The target is an anti-sigma factor antagonist from Balneolaceae. Its site is a mostly helical surface that mixes hydrophobic and polar side chains.

Target sequence: MKYTIKEQFNCVIIKLKGNVMGGPGAEQFREDLHDLIEQDKTNVIVNLGKVKFINSSGLGIIIGALTTMRKAGGNLIICEADKKIENLLMITQLVSVFQHYRTEKEAIEHYQEG

Starting minibinder, 67 residues: MSEFIEKMREVAKKYNEEGLEYMVEFAEEVGNEKFLEPHAKAFVKDSEDPEMVKEIIKVLKEAEENQ

The two are predicted to dock like this:
Amino acid sequence: MKYTIKEQFNCVIIKLKGNVMGGPGAEQFREDLHDLIEQDKTNVIVNLGKVKFINSSGLGIIIGALTTMRKAGGNLIICEADKKIENLLMITQLVSVFQHYRTEKEAIEHYQEG
Amino acid sequence: MSEFIEKMREVAKKYNEEGLEYMVEFAEEVGNEKFLEPHAKAFVKDSEDPEMVKEIIKVLKEAEENQ
């Protein structure tokens, strides 16, 4: 699981890349989220636009991230999910669980409009 | 506590499947195991661990028999 972190004015953008299937990268992802919480940076966007492949394990890791941020008083939203990712969300009945946006700009505007 | 949730948690822990464990915790937190069943079925379809899949199927079948 590979990703980059970019801070914006009122949010943090985590761009996931390649295969999101759990494994060792998931532990680092969790540690980075806890570091963000310690910094009171709890408005998170997960950008899925560079994800090539995701499975049920990877989706569970993202659900864990959502829960973590919400418990800290923040939120996690997603953007740029492709058709395959949208279908996985539908099959697992998670479409209504995530706030999802077509573009990263729209996701950023969600946090800027508060 | 739901027997379905607890048995699925035991499977997730036995096989170190963190994604499934997070889904168990999510379903437990929202008080609605309906989120766990579709996700467990997705694991049956896309997991590369046939032993875990066999146990997930067993838990799913037991839940259907106990309704």

The binder's second helix lies against target residues including Gly60, Ile63 and Gly64, while its third runs past the target's Thr92 to Val97 and on to Asn55 and Ser56. All structures here are computed, so every effect on binding is a prediction, not a measurement. Each step makes one or more swaps in the baseline, the best binder so far.

Gly19, in the binder's second helix, grazes target Ser57, Gly60 and Ile61. Does Gly19Glu compromise binding? Yes, predicted binding is severely compromised. The binder can no longer be placed reliably on the target, probably because glutamate needs more room than this close approach allows.

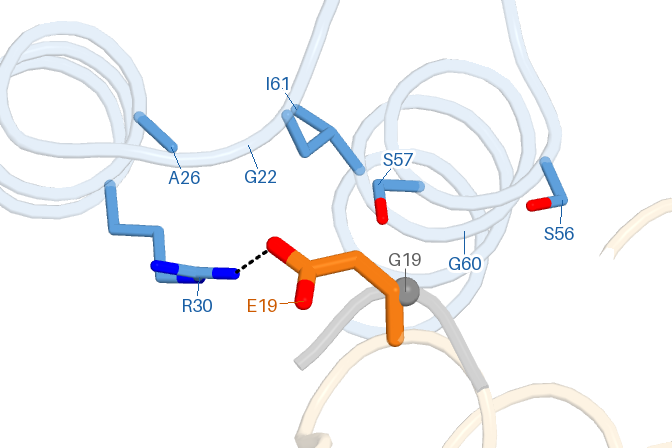
Gly19Glu, with the old residue gray, the new one orange and target residues, including Ser57, Gly60 and Ile61, blue. Dashes in these pictures mark polar contacts in a single prediction; the description keeps to bonds found in a majority of the models.

Pro38, in the binder's third helix, rests against target Thr92 and Gln93. Would Pro38Ala bind better or worse than the baseline? Better, by prediction, and the swap is kept. Alanine holds the same contacts and may suit the helix better. Binder Phe35 and Asp46 gain packing against target Gln93 and Ser56, respectively, while binder Met23 leaves target Gly60.

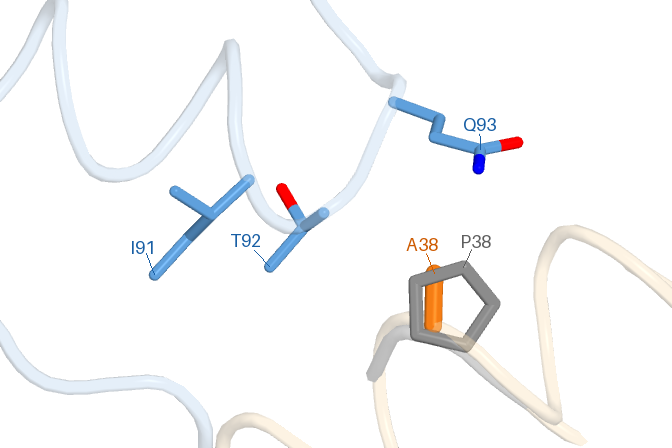
Pro38Ala beside target Ile91, Thr92 and Gln93.

Met1, at the binder's tip, has no lasting target contact. Does Met1Pro gain or lose affinity? It gains predicted affinity and joins the baseline. Proline also stays clear of the target, so the contacts do not explain the gain.

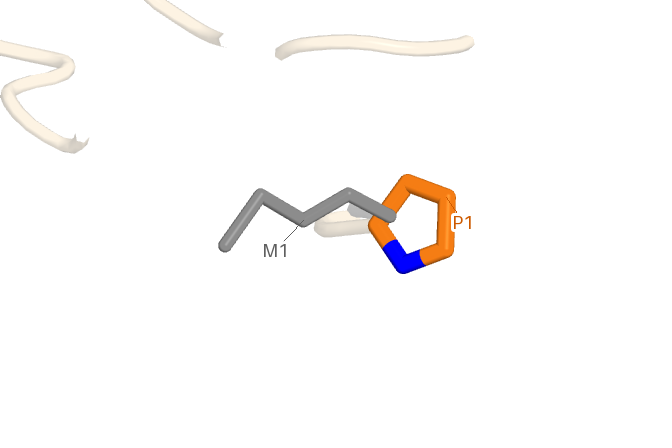
Met1Pro, with no target residue near enough to show.

Phe26, in the binder's second helix, nestles against target Ile63 and Val97. Is Phe26Gly an improvement? No, it is a large predicted setback. No dependable bound arrangement remains, which suggests that the ring is a hydrophobic anchor. Glycine may also loosen the helix.

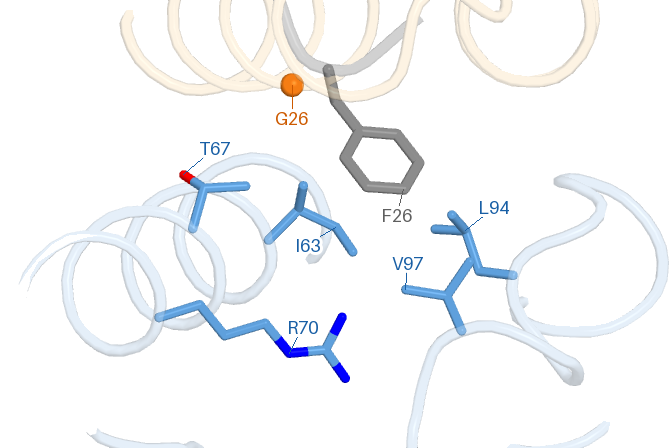
Phe26Gly facing target Ile63, Leu94 and Val97.

Asp46, in the binder's third helix, touches target Asn55 and Ser56 and hydrogen-bonds to that serine's backbone and side chain. How does Asp46Thr look for binding? Poor: modeled binding deteriorates sharply. Threonine keeps the Asn55 contact and the side-chain bond but loses the backbone bond and packing at Ser56. Binder His39 also leaves target Leu59. A hydroxyl apparently cannot replace the forked carboxylate.

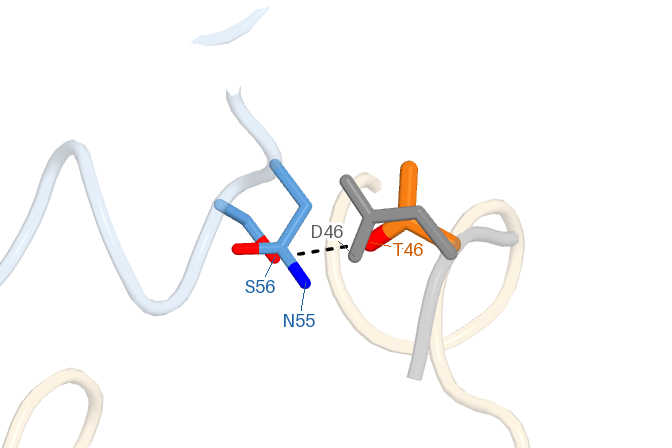
Asp46Thr beside target Asn55 and Ser56.

Binder Phe26 meets target Ile63 and Val97; in the third helix, binder Phe35 meets target Gln93, Leu94 and Val97, and binder Ala38 meets target Thr92 and Gln93. Do Phe26Leu, Phe35Tyr and Ala38Leu together compromise binding? Yes, predicted binding suffers badly. Leu26 fails to reach target Val97, while the other two keep their partners. That lost reach is a plausible cause, but this step cannot separate the swaps.

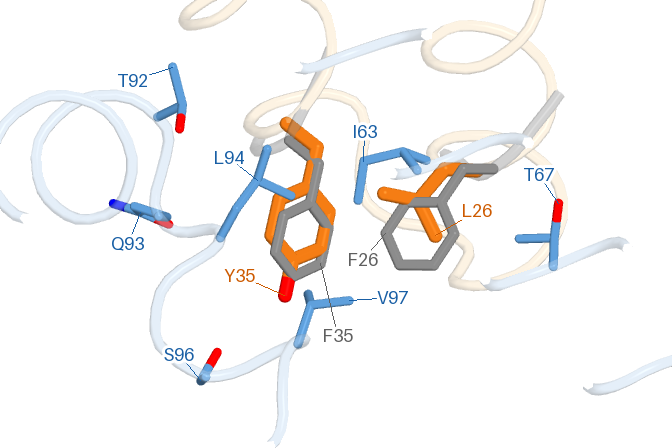
Phe35Tyr and Phe26Leu near target Ile63, Gln93, Leu94 and Val97.

Lys34, in the binder's third helix, only brushes target Gln93. Would Lys34Leu bind better or worse? It is predicted to bind worse. Leucine brushes the same residue, so the contacts offer no explanation, though a greasy side chain may be ill suited to the interface's rim.

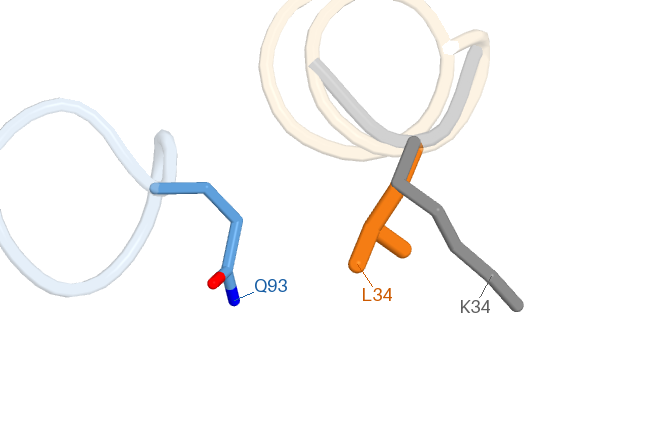
Lys34Leu next to target Gln93.

Glu48 sits in a binder loop without a regular partner on the target. Does Glu48Lys gain or lose affinity? Neither: computed affinity is about the same, and the baseline stands. Lysine finds no partner either, which is probably why reversing the charge matters little.

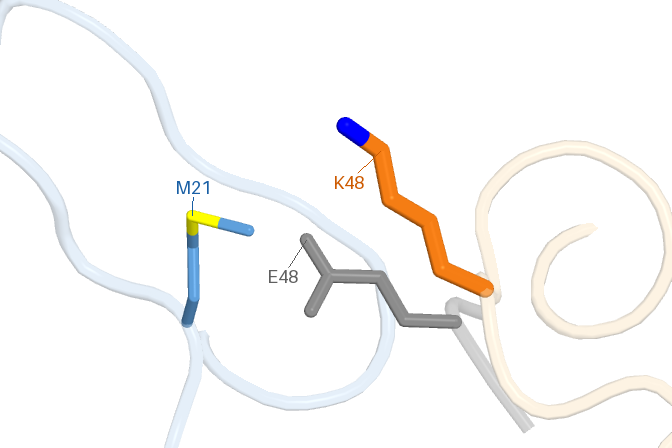
Glu48Lys with target Met21.

Binder Lys34 still lies at the fringe of target Gln93. Is Lys34Pro an improvement? No, predicted binding falls. The faint contact survives and leaves the result unexplained. Proline could strain the helix, but since leucine also does worse, losing lysine itself may matter.

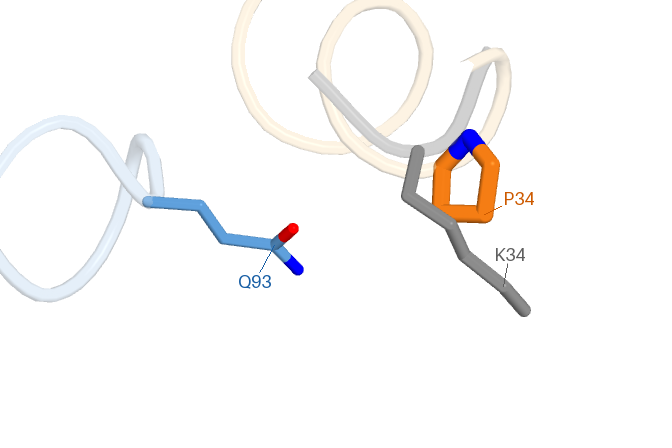
Lys34Pro next to target Gln93.

Binder Phe35 leans on target Gln93, Leu94 and Val97. How does Phe35Tyr look on its own? Promising: modeled binding improves, and the swap is carried forward. Tyrosine has the same partners, so the reason is uncertain; its hydroxyl may suit a partly exposed spot. The earlier triple swap's loss now points to one or both of its leucines.

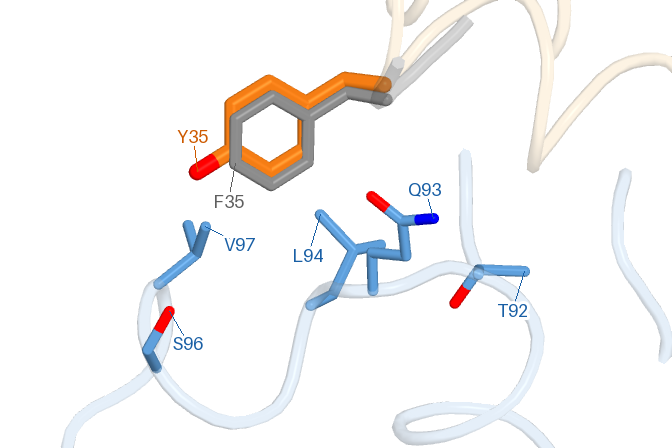
Phe35Tyr against target Gln93, Leu94 and Val97.

His39, in the binder's third helix, hydrogen-bonds to the backbone of target Ser56 and contacts target Ser56, Leu59 and Thr92. Does His39Phe compromise binding? No, predicted binding is roughly intact, though the baseline keeps histidine. Phenylalanine gives up the hydrogen bond and lies against target Ser56 and Gly60, where its packing may offset the loss.

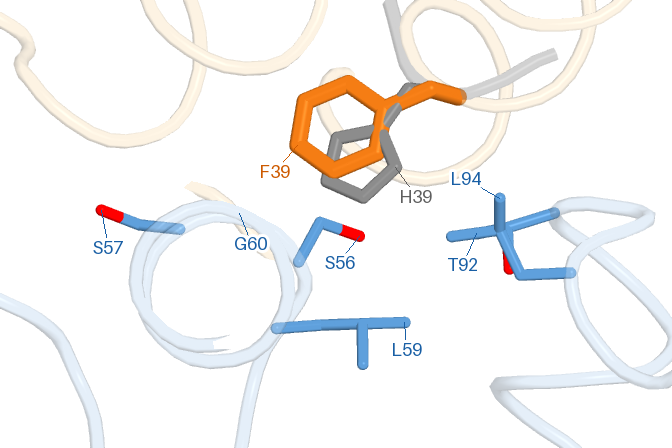
His39Phe among target Ser56, Leu59, Gly60 and Thr92.

Tyr22, in the binder's second helix, covers target Gly60, Ile61 and Gly64. In its third, Ala42 skims target Ser56 and Thr92, while binder Phe43 contacts target Ser56 and Ser57 and hydrogen-bonds to Ser56 through its own backbone. Would Tyr22Asn, Ala42Val and Phe43Met together bind better or worse? Better, by prediction, and all three enter the baseline.

Asn22 hydrogen-bonds to the backbone of target Gly60 and still touches Gly64. Val42 fits against target Ser56, Ile91 and Thr92, and Met43 retains only packing against target Ser56. Binder Glu18 picks up target Ile61, while binder His39 loses target Thr92. The new hydrogen bond and valine's added bulk could both help, but no single swap can take the credit.

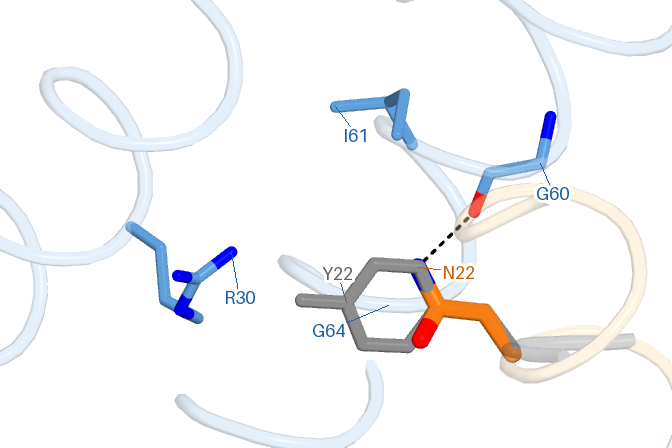
Tyr22Asn near target Arg30, Gly60, Ile61 and Gly64.

Binder Phe26 still spans target Ile63 and Val97. Does Phe26Val gain or lose affinity? It loses a great deal of predicted affinity. Valine only skims target Ile63 and Thr67, and binder His39 slips off target Leu59. Like glycine and leucine, valine seems too small to cover this hydrophobic patch.

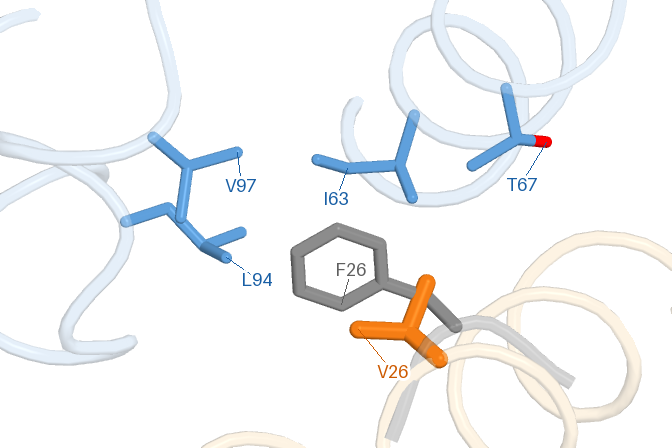
Phe26Val facing target Ile63, Thr67, Leu94 and Val97.

Val11, in the binder's first helix, makes no persistent target contact. Is Val11Ile an improvement? No, it is predicted to be on par and is not kept. Binder His39 loses target Leu59, but isoleucine stays outside the interface, where a conservative swap is probably easy to absorb.

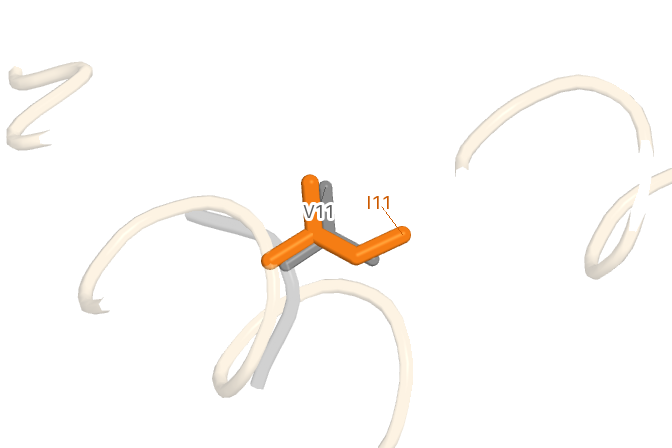
Val11Ile, with no target residue close enough to appear.

In the present baseline, binder Asp46 still touches target Asn55 and Ser56, hydrogen-bonding to the serine's backbone and side chain. How does Asp46Thr look in this setting? Poor again, with a steep fall in modeled binding. Threonine now scarcely reaches target Ser56. Binder His39 loses its bond to that serine and its contact with target Leu59, and binder Met43 loses its packing too. Aspartate likely steadies this whole stretch.

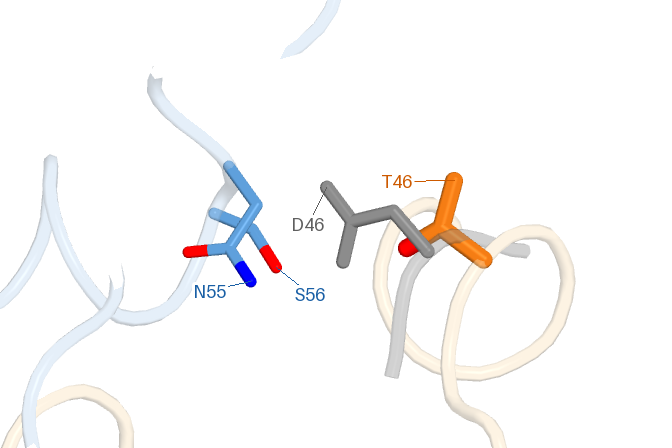
Asp46Thr with target Asn55 and Ser56.

Binder Glu25 and Glu33, in the second and third helices, have no stable target contacts, while binder His39 bonds to the backbone of target Ser56 and touches Ser56 and Leu59. Do Glu25Asp, Glu33Leu and His39Phe together compromise binding? No, predicted binding is about the same, and the baseline stays. Asp25 and Leu33 remain uninvolved, and Phe39 again meets target Ser56 and Gly60. Binder Met43 gains target Ser57 as binder Val42 loses target Ser56, so the changes may roughly cancel.

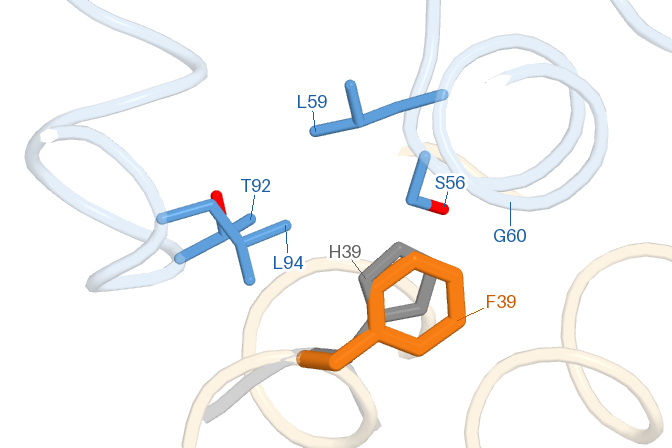
His39Phe near target Ser56, Leu59 and Gly60.

The best design carries Met1Pro, Tyr22Asn, Phe35Tyr, Pro38Ala, Ala42Val and Phe43Met. It is predicted to bind far better than the start, and its interface is modeled with confidence.

Final sequence: PSEFIEKMREVAKKYNEEGLENMVEFAEEVGNEKYLEAHAKVMVKDSEDPEMVKEIIKVLKEAEENQ

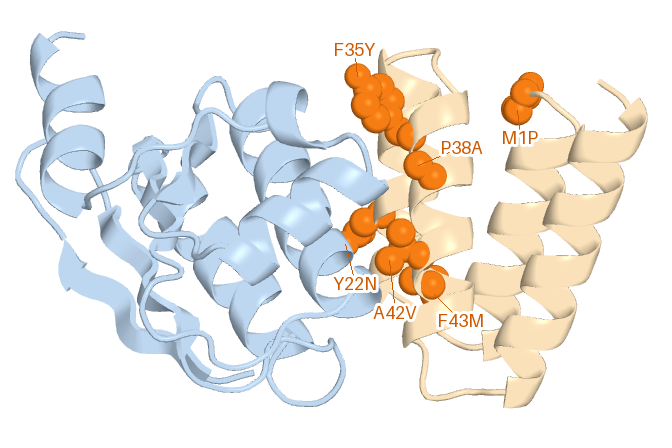
The final complex, with the target pale blue, the binder pale orange and side chains that differ from the start as orange spheres.

What, then, does this target want from a binder? The predictions favor a large aromatic ring at binder position 26, spanning target Ile63 and Val97, and aspartate at 46, hydrogen-bonded to target Ser56. They prefer tyrosine to phenylalanine at 35 and alanine to proline at 38, both beside target Gln93. Binder Asn22, Val42 and Met43 are favored as a group, and either histidine or phenylalanine serves at 39. Binder Pro1 and Lys34 are preferred for reasons the contacts leave open. The predictions argue against crowding binder Gly19 with a large charged side chain, shrinking Phe26, trading Asp46 for threonine, or putting leucine or proline at 34.